User: The target is a CoA-binding protein from Bacteroidota: MVDYKTLVIGASVNPDRYSHKVVLKLLDSGIKVIPMGINQGNIADLVIVRPFEKQKDIHTVSIYIKPEIQKEYYKYIINLQPKRVLFNPGTENPIFSQILQKHNIYWENSCSLVLLSTNQYQS

The starting design is an 82-residue minibinder: NKERSRRRKKELLEEARRKYEELKRAIERRKREGKPVQGERFLERIERLLKQAEENGPDFIEEEILKLVLAQLDSEMAELQQ

Modelled complex:
Amino acid sequence: MVDYKTLVIGASVNPDRYSHKVVLKLLDSGIKVIPMGINQGNIADLVIVRPFEKQKDIHTVSIYIKPEIQKEYYKYIINLQPKRVLFNPGTENPIFSQILQKHNIYWENSCSLVLLSTNQYQS
Amino acid sequence: NKERSRRRKKELLEEARRKYEELKRAIERRKREGKPVQGERFLERIERLLKQAEENGPDFIEEEILKLVLAQLDSEMAELQQ
């Protein structure tokens, strides 16, 4: 059985943000989710963890931060050894994608909300 | 209202179908030319979205997410043509 535990990088307390909506959608879909971001607060009953806090057993990293900010996360994400990294719209980063490929970490440019809405997230 | 929202979603889905077909043809052309391609997985994801809309109607997805899909289709096409 594959656990799709997801780390959402760039999570926000602002409910109008897609990174907030995706956390709610993951919860509603029964997927374990860790929201990570610089904004202190909660999304539903989940406390947003501070950047770079240690995590274990992360299957998916869903990225909601801009490419220039992603540079600070390269080593952190590689060390997590996720099964995949998803670049949501506006976060595409060919440099990071090449680094992920060199480390044999699957990546794709896709909207996590689209995948969740179309029953494609667990495939 | 819900009926207007559903009508707008149908229009966005029709536009997405057109852009999807254009991107699919562009990717196929590059493959025939022996060039590397990117976006085949994205194309597959969008195909499944479009099929779901055809079979079940548009209520499964928010209008704003469809607008993101359209923007991503444009971005993928532009990236392919570089």

Where do they meet?

Advisor: All structures and outcomes here are computed predictions, not assay measurements. On the binder's second helix, R41 and R45 form salt bridges with target E108, while R45, R48 and L49 cover target L115, T118 and Q120. On its third helix, E64 pairs with target K21, Q72 hydrogen-bonds to the backbone of target N109, and I65, L68 and V69 cover target Y18, L113 and V114. Each step makes substitutions in the template, the best binder so far.

User: What happens with R45P, R48A, Q52M and L68V?

Advisor: The calculation strongly disfavors them. No reliable pose emerges, but proline cannot reproduce arginine's salt bridge and may distort the second helix.

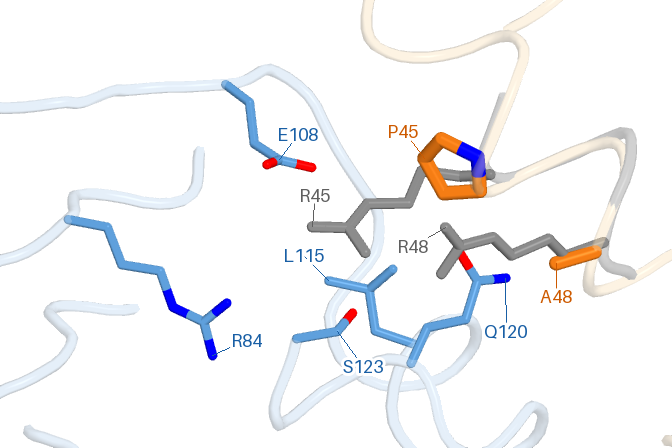
R45P and R48A laid onto the template's pose near target E108 and Q120, with old side chains gray, new ones orange and target residues blue. Here and below, any dashes link polar atoms that lie close in one sampled model; a bond that most other predictions lack is treated as absent in the text.

User: And R48A, L49F, I65M and L68F?

Advisor: These are strongly disfavored. M65 keeps isoleucine's partners and both phenylalanines reach additional residues, but binder positions 45 and 48 lose packing against target Q120. Extra aromatic contact apparently does not ensure a better fit.

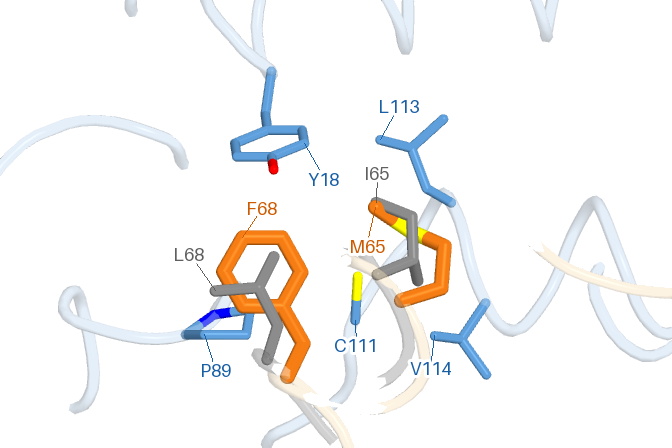
I65M and L68F beside target Y18, P89, C111, L113 and V114.

User: What about F42N with R48Q?

Advisor: The pair is disfavored. N42 gains hydrogen bonds to target N109 and S110, and Q48 gains one to target Q120. However, binder R45 loses its hydrogen bonds with Q120, which may outweigh those gains.

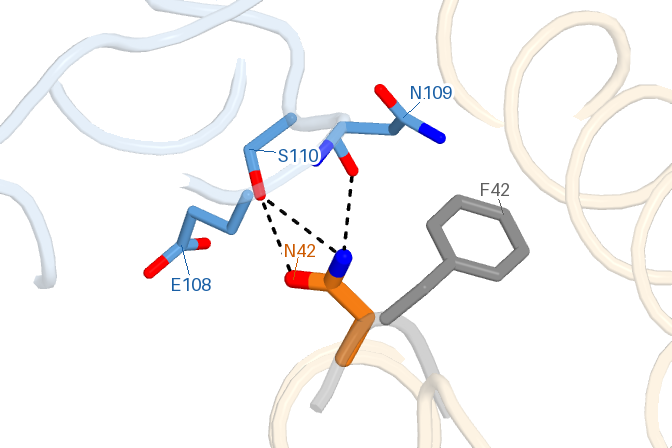
F42N near target E108, N109 and S110.

User: How do K10E, R41T, F60A and Q72H fare?

Advisor: They are heavily disfavored. T41 loses the bridge to target E108, and H72 trades the hydrogen bond to target N109 for packing on P89, S110 and C111. Binder positions 10 and 60 have little or no contact either way. No single cause is isolated.

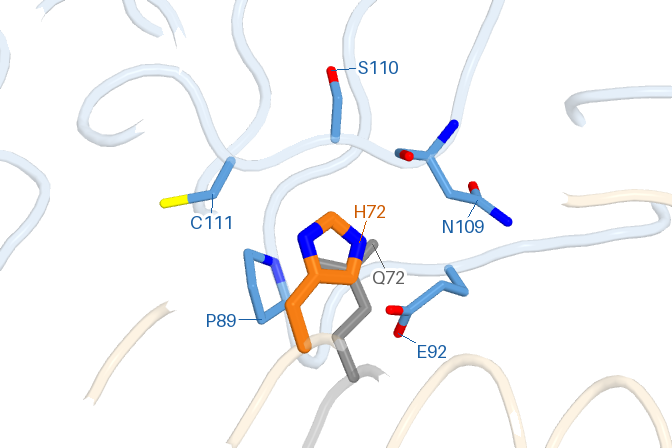
Q72H among target P89, N109, S110 and C111.

User: What follows from R45S, R48Q, Q52L and I61W?

Advisor: The calculation sharply disfavors this set. The binder has no dependable placement, so its new contacts are unknown. Serine is probably too short to replace R45's links to target E108, L115 and Q120, though the other substitutions may also contribute.

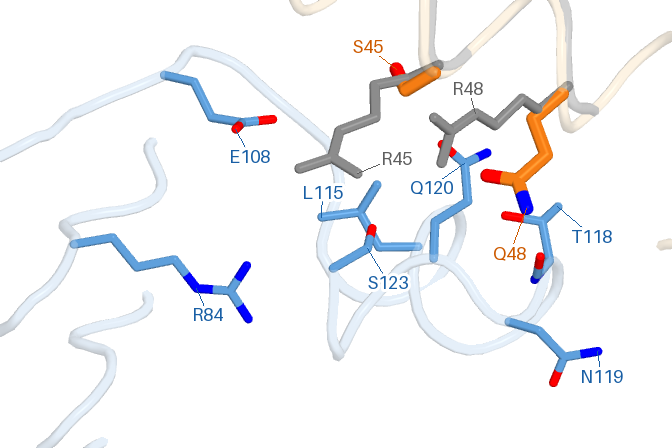
R45S and R48Q laid onto the template's pose near target E108, L115 and Q120.

User: What do R41K and L66I do?

Advisor: The calculation is indifferent. Binder position 66 stays off the interface, and K41 only grazes target E108, suggesting that R41's salt bridge is dispensable.

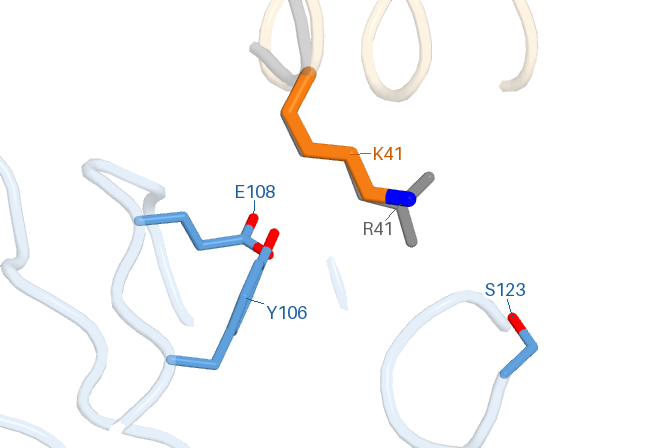
R41K near target Y106 and E108.

User: And K10E, Q38D, Q52L and S75R?

Advisor: They are neither favored nor disfavored, so the starting design remains the template. L52 now rests against target T118, and R75 gains a salt bridge with target E92. Possibly offsetting this, D38 loses a faint contact with target W107, and binder R45 loses a hydrogen bond.

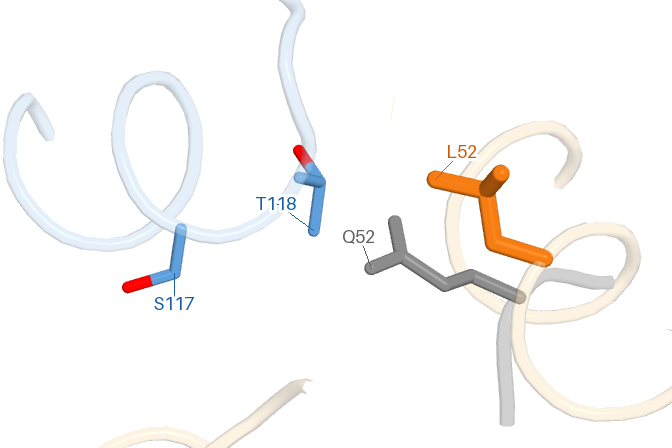
Q52L beside target S117 and T118.

User: What about Q52E and E64D?

Advisor: The outcome is about level. E52 makes no lasting contact. The shorter D64 gives up packing on target Y18 but keeps the bridge to target K21, so charge may matter more than length here.

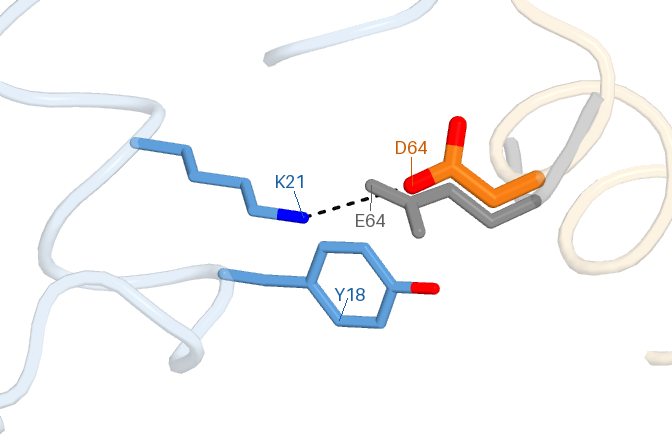
E64D with target Y18 and K21.

User: And E64L with Q72R?

Advisor: This pair is strongly disfavored. L64 still touches target Y18 but cannot pair with target K21, while R72 retains the backbone hydrogen bond to target N109. The lost charge pair is a plausible cause, though arginine's bulk could contribute.

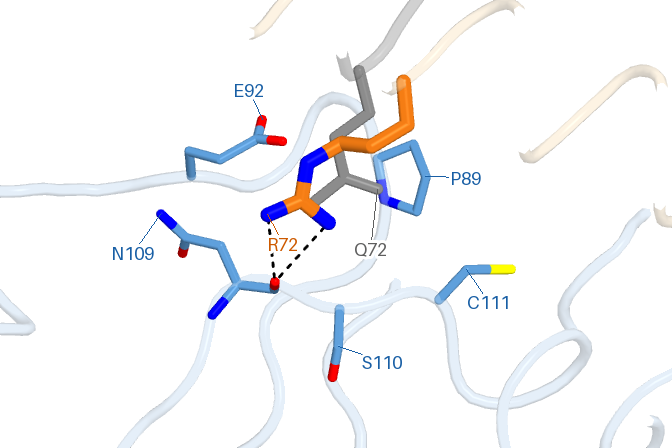
Q72R near target P89, E92 and N109.

User: How about Q72S and E76Q?

Advisor: The calculation strongly favors them, and both enter the template. Small S72 gives up the bond to target N109. One helical turn along, Q76 hydrogen-bonds to target E92 and N109, where glutamate made only slight contact. An amide can donate hydrogen bonds to an acid that glutamate would repel, and serine may make room for it, but their contributions are not separated.

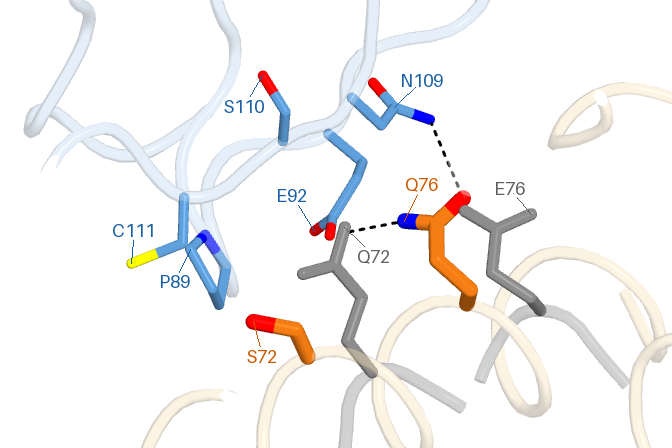
Q72S and E76Q facing target P89, E92, N109 and C111.

User: On that template, what do Q38E, L49F, S75E and Q76E do?

Advisor: They are disfavored by a wide margin. Binder S75 and Q76 both hydrogen-bond to target E92; the glutamates lose those bonds, and E75 sits close enough that repulsion is likely. E38 also loosens contact with target W107, while F49 stays on target T118.

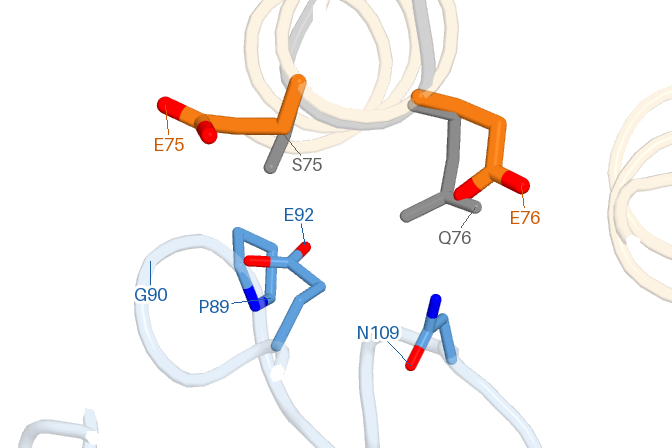
S75E and Q76E near target E92 and N109.

User: What about Q38M and L68Y?

Advisor: The calculation disfavors them. M38 still lies against target W107, and Y68 adds target P89 to leucine's partners. Elsewhere, hydrogen bonds to the target backbone at T118 and S123 disappear, perhaps because the larger ring shifts the binder.

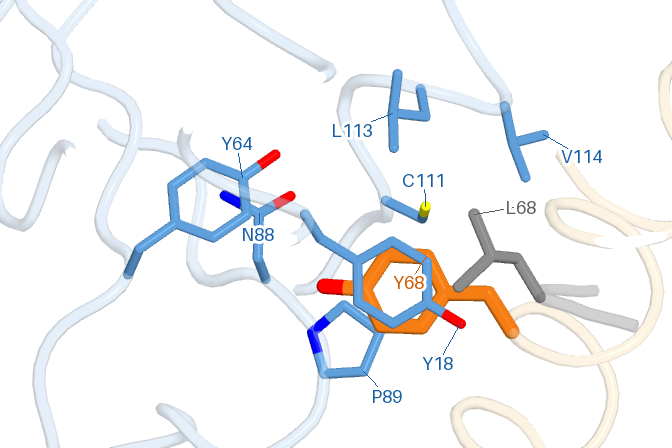
L68Y among target Y18, P89, C111 and L113.

User: And Q38I, R48L, S75K and Q76Y?

Advisor: There is no clear preference. K75 replaces a hydrogen bond to target E92 with a salt bridge, Y76 still bonds to that acid, and L48 keeps contact with target Q120. These may compensate for lost contacts with target W107 and N109.

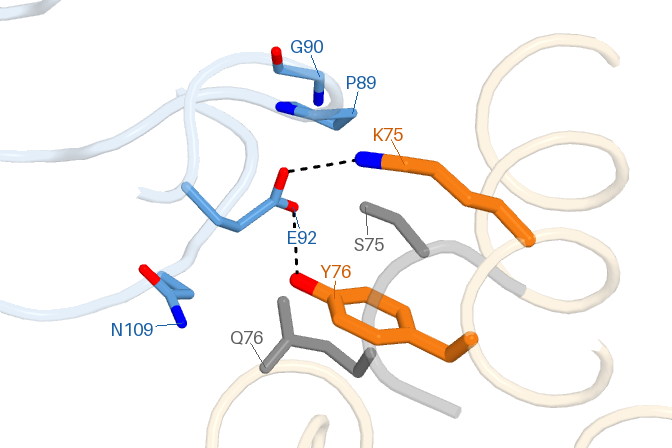
Q76Y and S75K near target E92 and N109.

User: What comes of Q38Y, R45T, E64L and L68F?

Advisor: They are strongly disfavored. T45 and L64 forfeit the salt bridges to target E108 and K21, Y38 leaves target W107, and F68 exchanges target L113 for P89. Losing both bridges probably contributes.

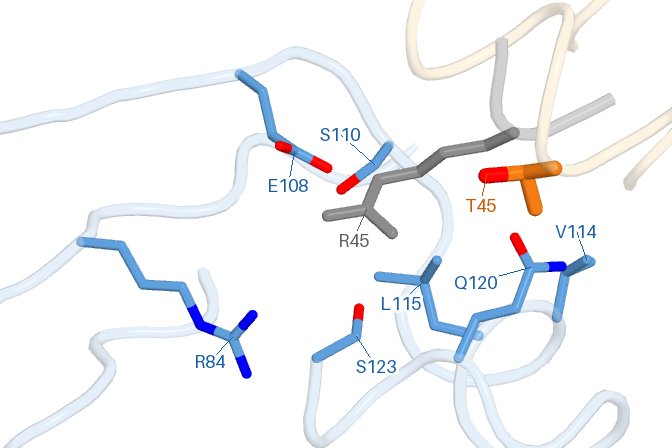
R45T near target E108, V114, L115 and Q120.

User: How do Q52L and E79L fare?

Advisor: They come out about even, leaving the template unchanged. L79 removes a negative charge beside target E92 and packs against it and P94. L52 swaps a backbone hydrogen bond to target T118 for packing. The effects may cancel, or both may be small.

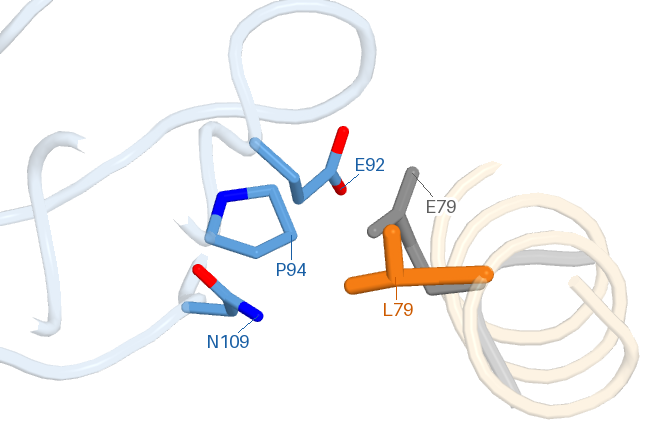
E79L beside target E92 and P94.

User: And R8E, I61F, A71I and E79L?

Advisor: This set is favored and becomes the template. F61, in the loop before the third helix, settles against target T118, which isoleucine hardly reaches. L79 again removes the like charge near target E92, I71 brushes target P89, and E8 stays off the interface. Better packing may help, but no substitution can take sole credit.

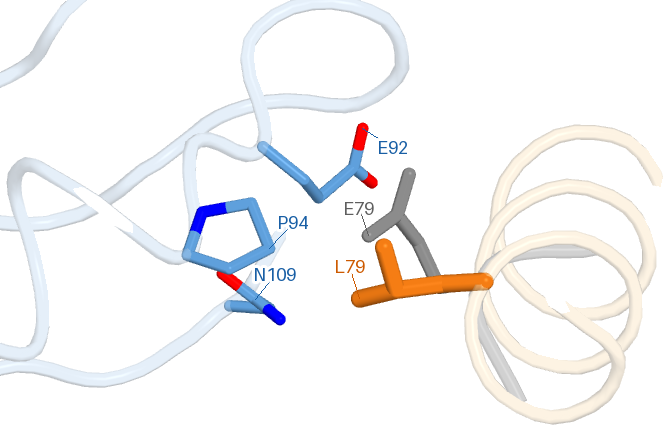
E79L with target E92, P94 and N109.

User: Which design is best overall?

Advisor: The calculation strongly favors this latest template over the start. It carries R8E, I61F, A71I, Q72S, E76Q and E79L: NKERSRREKKELLEEARRKYEELKRAIERRKREGKPVQGERFLERIERLLKQAEENGPDFFEEEILKLVLISLDSQMALLQQ

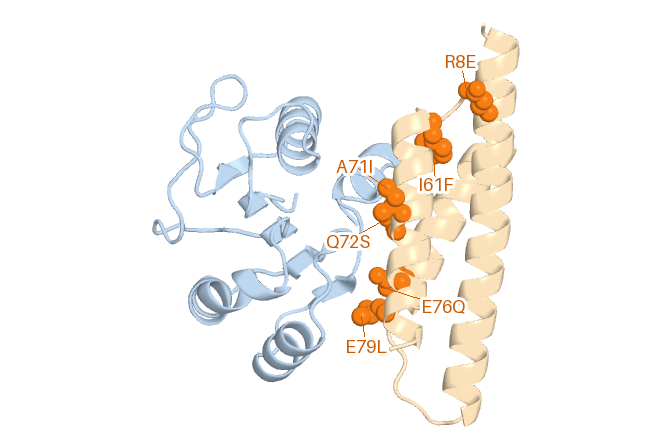
The final complex, with the target pale blue, the binder pale orange and side chains that differ from the start as orange spheres.

User: What does this target want from a binder?

Advisor: The predictions favor arginine at binder position 45, reaching target E108 and Q120, and an acid at 64, paired with target K21. They favor aliphatic side chains at 49, 65 and 68 against the target's Y18 and its L113 to T118 stretch, with F61 alongside. Around target E92 and N109, they favor a small residue at 72, hydrogen-bond donors at 75 and 76, and possibly leucine at 79.

They disfavor designs that replace R45, remove the charge at 64, put aromatics at 49 or 68, or place acids at 75 and 76. Because the substitutions come in groups, each of these preferences is an inference.